# Reading a minibinder's interface with a cyanobacterial protein

The target is a polymerase nucleotidyl transferase domain-containing protein from Cyanobacteriota: MLPLLEQHQPAIAELCKQHGVDRLYVFGSVLRPDYRPGLSDLDFLVDFQPMSPVRKAHAFFGMRDALNHLLCADVDLVMLGAVRNPIIAREIAATRQQIYGA

The starting design is an 83-residue helical minibinder: NDEEELERAREELYRAVEEVLEDEELDDEEILRRLRRVLKRDFNPEAGRAVDKARHEFRQGFDFDDVIMELLIRLQQYLERNR

Predicted complex (target, then binder):
């Protein structure tokens, strides 16, 4: 389930530093028994250090693409707090696992 | 090719938004009105609808910078799907 992320943790941390990421979480199917390597998307939540919205959007897509290349998987990146459906947001908050940051 | 066209469209989108944001004489509501006009005219009708959603969220009290960042994300994802 998480061995792929553990294998790449130093590189993920470096990407986070390079893109100004404050916190990075994983959530969704990668944390469940039904995860299918190579077929399931990898879902991440990201929060950035303070920066302008244009720079943050650049960092968002740069980070998505970098994770995609590093992990050889389709990466779905979501801004922390961008999930507005309260049922979905509560489930993500209860199940997410932090992989970078304080 | 499609990859170069997407990159050029993305750069044009970001530049257009940045130019409106740099106008220090506009308040946040005026910025969103200007963005609607510029993006709908110069890019596509979906951009106009995305700005309308951003304006709605701003009026509901969401932070302006978050609203702009989410707008950019929506529009770039649209460009990626429709290349």
């Amino acid at each position: 389930m998480l061995p792929l992320l553990e294998q790449h943790q130093p590189a993920i941390a470096e990407l986070c530093k390079q893109h100004g990421v404050d916190r990075l979480y994983v959530f969704g199917s990668v944390l469940r028994p039904d995860y299918r390597p190579g077929l399931s998307d990898l879902d991440f939540l990201v929060d950035f250090q303070p920066m302008s919205p244009v720079r943050k959007a650049h960092a968002f897509f740069g980070m998505r693409d970098a994770l995609n290349h590093l992990l050889c998987a389709d990466v779905d990146l979501v801004m922390l707090g961008a999930v507005r459906n309260p049922i979905i947001a509560r489930e993500i908050a209860a199940t997410r696992q932090q992989i970078y940051g304080a | 090719n499609d990859e170069e066209e997407l990159e050029r469209a993305r750069e044009e989108l970001y530049r257009a938004v940045e130019e409106v944001l740099e106008d220090e004489e506009l308040d946040d509501e005026e910025i969103l009105r200007r963005l609607r006009r510029v993006l709908k005219r110069d890019f596509n009708p979906e951009a106009g609808r995305a700005v309308d959603k951003a304006r709605h969220e701003f009026r509901q009290g969401f932070d302006f910078d978050d609203v702009i960042m989410e707008l950019l994300i929506r529009l770039q994802q649209y460009l990626e799907r429709n290349r």

The target's site is largely helical, with nonpolar Pro53, Val54, Ala57, Phe60 and Phe61 alongside Lys56, His58 and Arg64. Strands supply Leu77 and Met79, and a loop supplies Arg84. The binder meets this surface mainly through its fourth helix.

All structures and outcomes here are computed, and none has been measured. Every swap is in the binder, and each mutant is made from and compared with the baseline, the best design so far.

## The arginines and the Phe61 face

The binder's Glu57 forms a salt bridge with the target's Arg84, and its Glu80 forms another with Arg64. What does Glu57Leu + Glu80Asp do?

Prediction: The mutant is expected to bind far more weakly, and no reliable pose emerges. Leucine cannot pair with a charge, and aspartate has less reach than glutamate, so either bridge may be lost. The starting design remains the baseline.

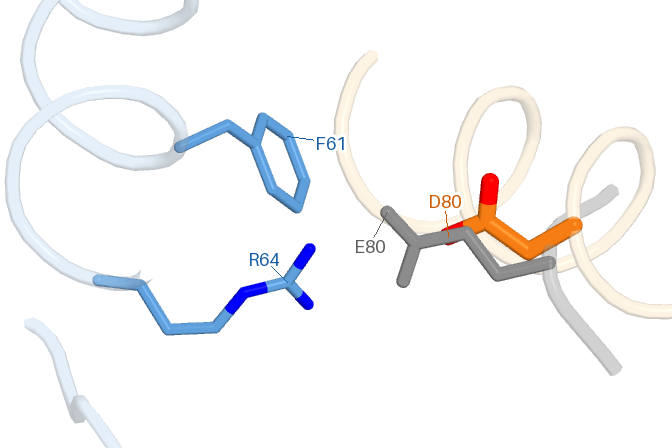
Glu80Asp is shown near the target's Phe61 and Arg64, with the old side chain gray, the new one orange and target residues blue. Dashes in these pictures mark polar contacts in a single prediction; the discussion ignores those that don't recur across predictions.

On the fourth helix, Ile73 rests against the target's Phe60 and Phe61, and Gln77 against Phe61. How does Ile73Val + Gln77Tyr fare?

Prediction: This mutant is predicted to bind more tightly and becomes the baseline. Both new residues keep their predecessors' partners. Tyrosine may offer Phe61 a broader, aromatic surface, and valine may fit more comfortably, but their contributions cannot be separated.

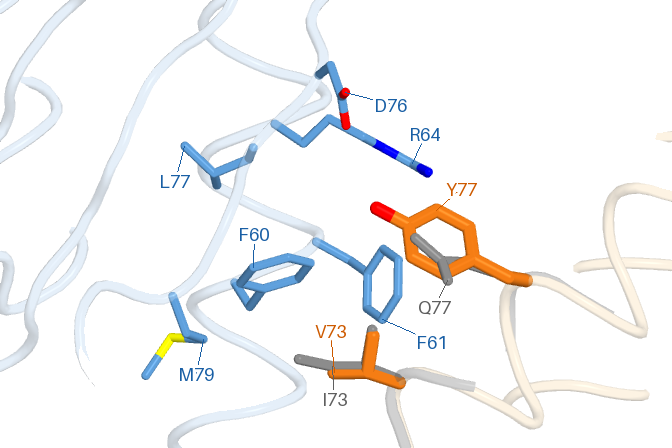
Ile73Val + Gln77Tyr is shown with the target's Phe60, Phe61, Arg64, Leu77 and Met79.

The binder's Glu70 only grazes the target's Met79 and Ala82. Does Glu70Asp matter?

Prediction: Expected binding is about the same, and the swap is not kept. Aspartate brushes Ala82 and Arg84 instead. With the charge preserved and the contacts so light, there is probably little to gain or lose.

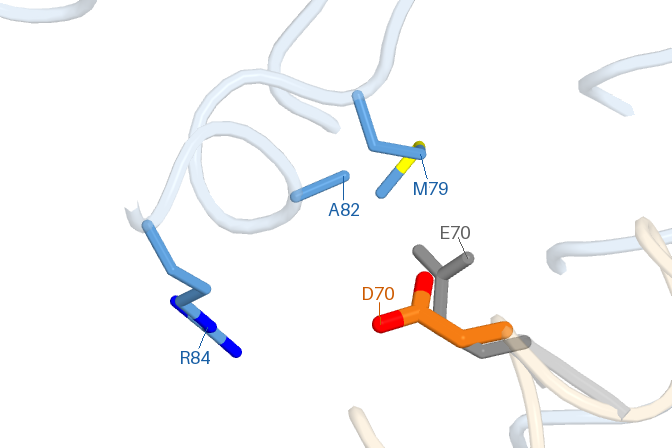
Glu70Asp is shown beside the target's Met79, Ala82 and Arg84.

Phe62, in a binder loop, lies against the target's Arg84, while Glu80 pairs with Arg64. What follows from Phe62Tyr + Glu80Tyr?

Prediction: The pair is expected to hurt badly, leaving no trustworthy pose. Tyrosine at 80 removes the charge that complements Arg64, a plausible cause, although the loop swap may contribute.

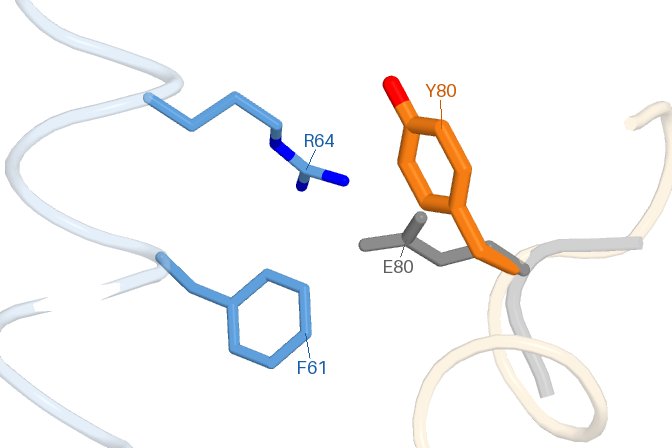
Glu80Tyr, laid onto the baseline's pose, is shown with the target's Phe61 and Arg64.

Glu18, on the first helix, touches the target's Val54, and Gln76 touches Phe61. What about Glu18Leu + Gln76Arg?

Prediction: Much weaker binding is predicted, and the complex cannot be modelled with confidence. Leucine would seem a reasonable partner for valine, whereas arginine brings positive charge toward the target's Arg64. This mutant alone cannot tell us which swap is responsible.

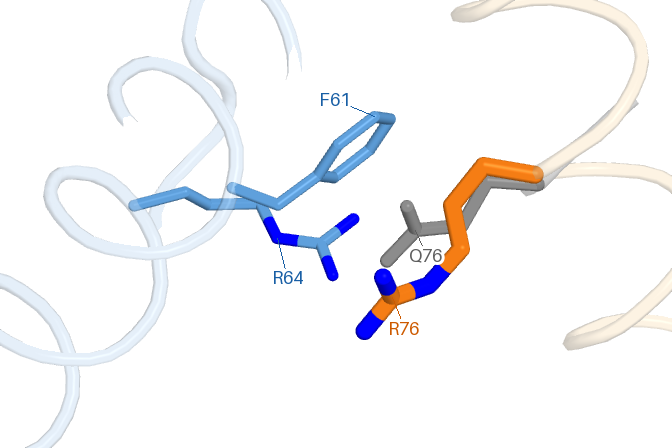
Gln76Arg is shown near the target's Phe61 and Arg64.

## Around Pro53 and along the fourth helix

The binder's Ile68 sits against the ring of the target's Pro53. What happens with Ile68Val?

Prediction: Modelled binding hardly changes, so the baseline keeps isoleucine. Valine still reaches Pro53. Both side chains branch at the beta carbon, and isoleucine's extra carbon apparently adds little here.

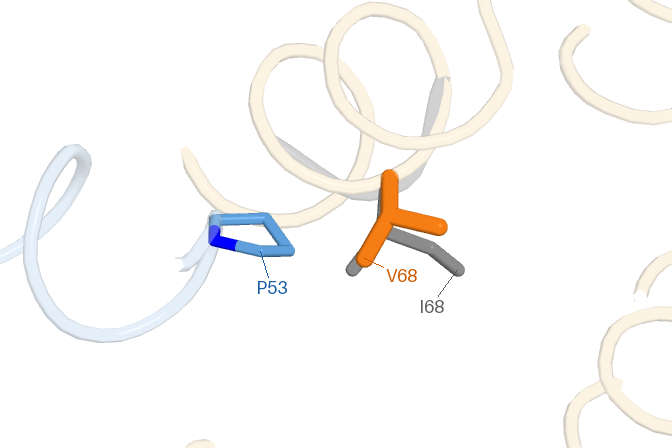
Ile68Val is shown against the target's Pro53.

In the baseline, Met69 contacts the target's Pro53, Lys56, Ala57, Phe60 and Met79, and Tyr77 contacts Phe61. Where does Met69Gln + Tyr77Phe lead?

Prediction: The mutant is predicted to bind far more weakly, with no dependable pose. Glutamine puts a polar amide into a mostly nonpolar hollow, which seems the likelier problem. The loss of tyrosine's hydroxyl is not tested separately.

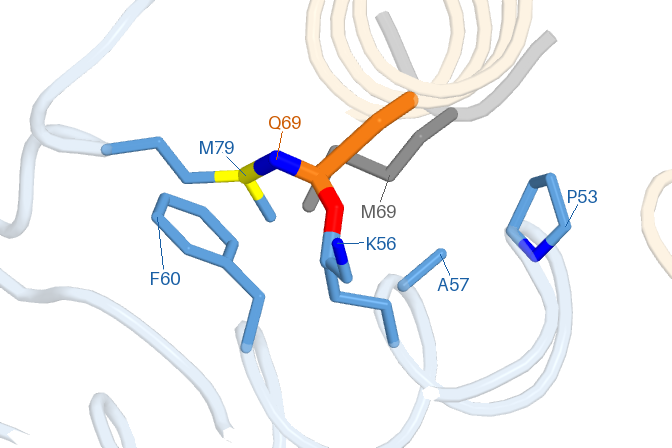
Met69Gln is shown among the target's Pro53, Lys56, Ala57, Phe60 and Met79.

Return to the binder's Gln76, which leans on the target's Phe61. What does Gln76Arg do alone?

Prediction: By itself, the swap is expected to hurt severely. Arginine still meets Phe61, but its charge now lies close to the target's Arg64, suggesting repulsion. This could account for much of the earlier result with Glu18Leu.

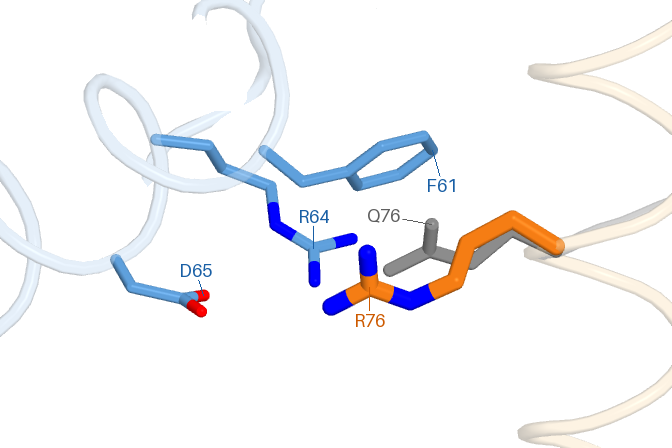
Gln76Arg is shown with the target's Phe61, Arg64 and Asp65.

The binder's Asp65 touches the target's Pro53, and Gln76 touches Phe61. How do these sites respond to Asp65Ile + Gln76Tyr?

Prediction: Binding is predicted to be much weaker. Both contacts survive, and the binder's Leu72 gains one with Pro53, so the contacts do not explain the loss. Tyrosine, like arginine, may be too large at 76, but the swap at 65 could equally be the cause.

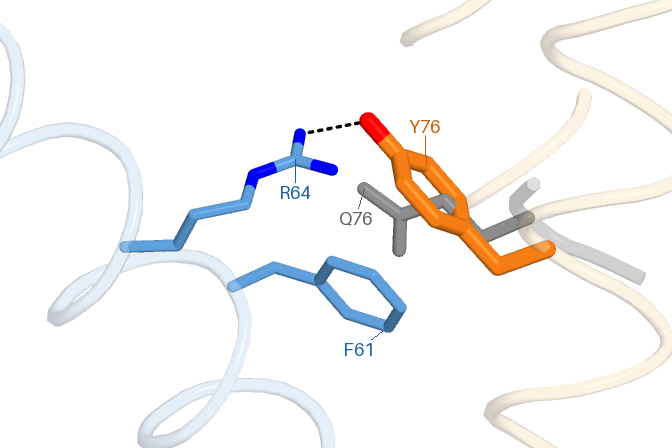
Gln76Tyr is shown beside the target's Phe61 and Arg64.

Consider Ile68 again, facing the target's Pro53. What comes of Ile68Leu, which moves a branch without changing size?

Prediction: A large drop in binding is expected. Leucine still touches Pro53, but elsewhere the binder's Arg10 comes close to the target's like-charged Arg64, and its Tyr14 picks up Val54. Leucine's shape may shift how the helices sit, whereas beta-branched valine is tolerated.

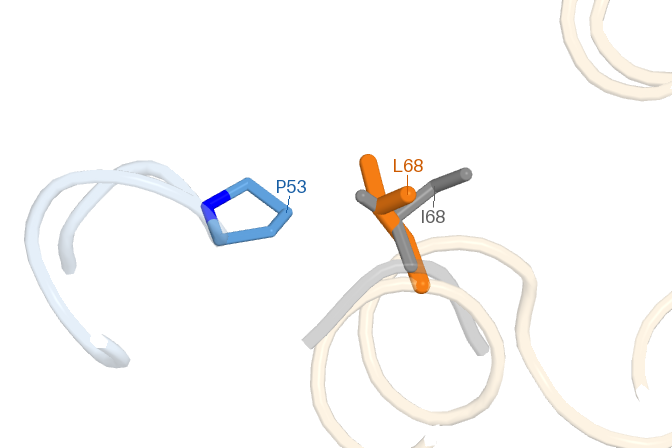
Ile68Leu is shown against the target's Pro53.

## The Val54 and Ala57 patch and its borders

The binder's Leu72 covers the target's Val54 and Ala57. How does Leu72Phe fare on this patch?

Prediction: Phenylalanine is expected to hurt greatly. It touches the same residues, so the contacts give no clear explanation. Perhaps the rigid ring is too bulky and holds the surfaces apart.

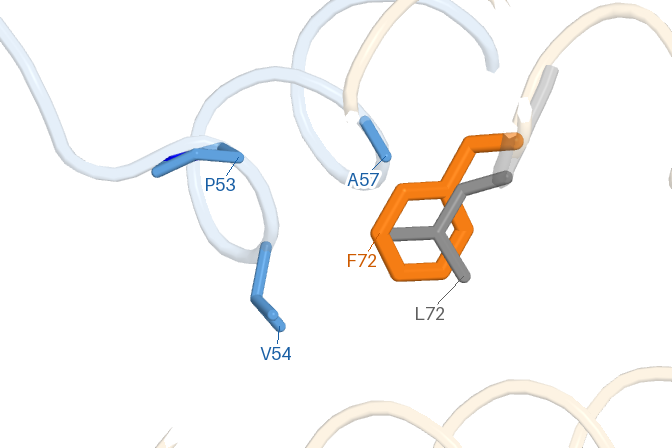
Leu72Phe is shown with the target's Pro53, Val54 and Ala57.

Near opposite ends of the fourth helix, Asp65 meets the target's Pro53 and Glu80 pairs with Arg64. What is the effect of Asp65Lys + Glu80Ile?

Prediction: The mutant is predicted to bind far more weakly and finds no convincing pose. Isoleucine cannot form the salt bridge, and lysine adds positive charge near a target helix that already carries Lys56. Either could matter.

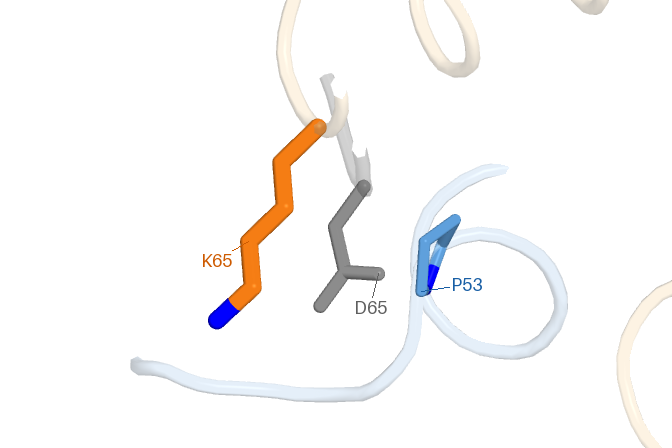
Asp65Lys is shown near the target's Pro53.

Asp65 contacts the target's Pro53, while Glu70 skims Met79 and Ala82. What do you expect from Asp65Ile + Glu70Asp?

Prediction: Computed binding is much weaker, even though isoleucine retains Pro53 and the new aspartate settles against Ala82. Because Glu70Asp alone is about neutral, Asp65Ile is the likely cause. Negative charge often stabilizes the start of a helix and may also suit the target's Lys56, which would fit every swap tried at 65.

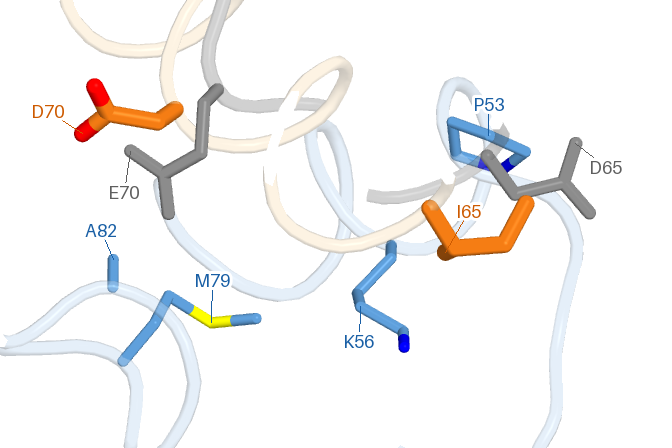
Asp65Ile + Glu70Asp is shown with the target's Pro53, Lys56, Met79 and Ala82.

On the first helix, Tyr14 lies across the target's Ala57 and His58, and on the fourth, Glu80 pairs with Arg64. What does Tyr14Arg + Glu80Asp bring?

Prediction: These swaps are expected to hurt heavily, and no credible pose remains. Arginine replaces an aromatic cover with a flexible, charged chain, while aspartate may fall short of Arg64. Every mutant altered at 80 loses its pose, though each carries a second swap.

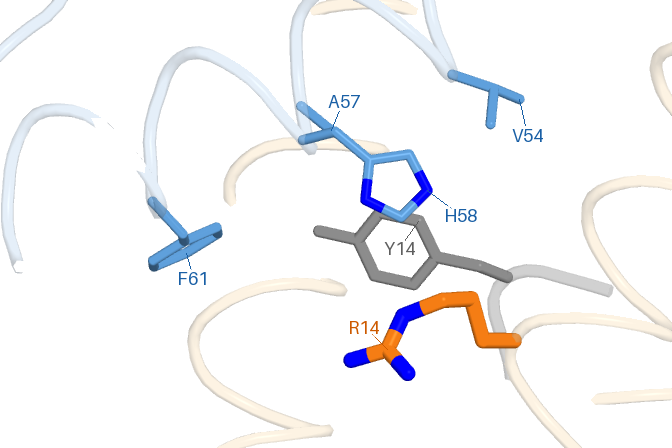
Tyr14Arg, laid onto the baseline's pose, is shown with the target's Val54, Ala57, His58 and Phe61.

## The Arg84 loop and the hollow beside Phe60

The binder's Glu18 rests on the target's Val54, and its Phe62 on Arg84. How does Glu18Arg + Phe62Tyr compare?

Prediction: It is predicted to bind more weakly. Both contacts persist, Tyr62 adds a hydrogen bond to Arg84, and the binder's Tyr14 gains Val54, yet these additions bring no net benefit. Reversing the charge at 18 may be unfavorable against this arginine-rich surface. The surviving pose also points toward Glu80Tyr as the greater problem in the earlier Phe62Tyr mutant.

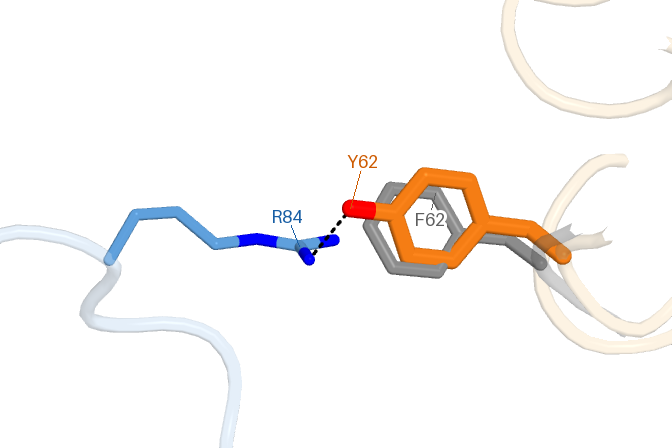
Phe62Tyr is shown beside the target's Arg84.

Met69 reaches among the target's Pro53, Lys56, Ala57, Phe60 and Met79. What does Met69Phe do there?

Prediction: The swap is expected to help, and this mutant becomes the baseline. Phenylalanine keeps the same partners. Its broad, rigid ring probably fills the hollow more fully, a preference for nonpolar bulk that also fits the result with glutamine.

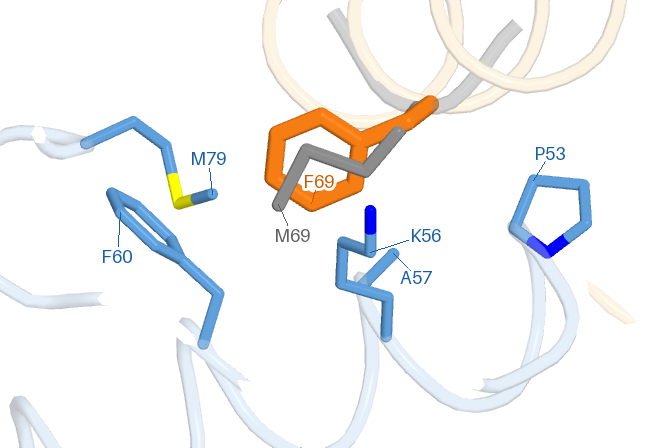
Met69Phe is shown among the target's Pro53, Lys56, Ala57, Phe60 and Met79.

## The whole interface

The best design carries Met69Phe + Ile73Val + Gln77Tyr: NDEEELERAREELYRAVEEVLEDEELDDEEILRRLRRVLKRDFNPEAGRAVDKARHEFRQGFDFDDVIFELLVRLQYYLERNR

It is predicted to bind far more tightly than the starting design, with a confidently modelled interface. Its Arg10 makes a hydrogen bond to the target's His58, while the starting contacts with Arg84 no longer feature.

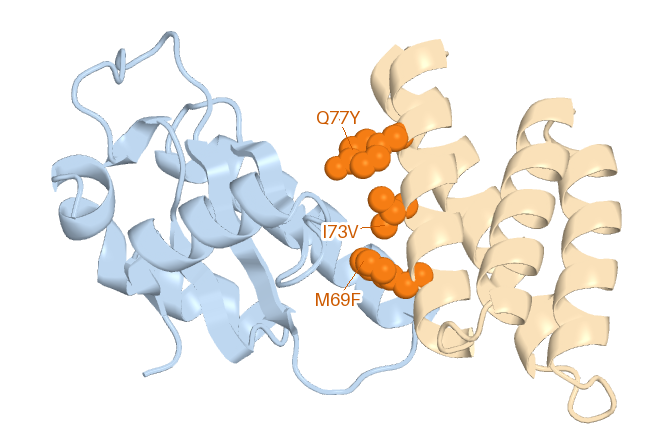
The final complex is shown with the target pale blue, the binder pale orange and the side chains that differ from the start as orange spheres.

The predictions favor a nonpolar core shaped to each part of the target. Binder position 69 suits phenylalanine in the hollow beside Phe60 and Met79, while 72 prefers leucine to phenylalanine over Val54 and Ala57. Against Pro53, position 68 accepts isoleucine or valine, but leucine is best avoided. Valine at 73 and tyrosine at 77 are favored as a pair on the Phe60 and Phe61 face.

Around that core, the predictions favor keeping the binder's Asp65 and Gln76. They also support Glu80 opposite the target's Arg64, and Tyr14 and Glu18 on the first helix, though these are only changed alongside other swaps. They argue against positive charge near Arg64, and probably against a polar side chain at 69 or the loss of the acids at 65 and 80.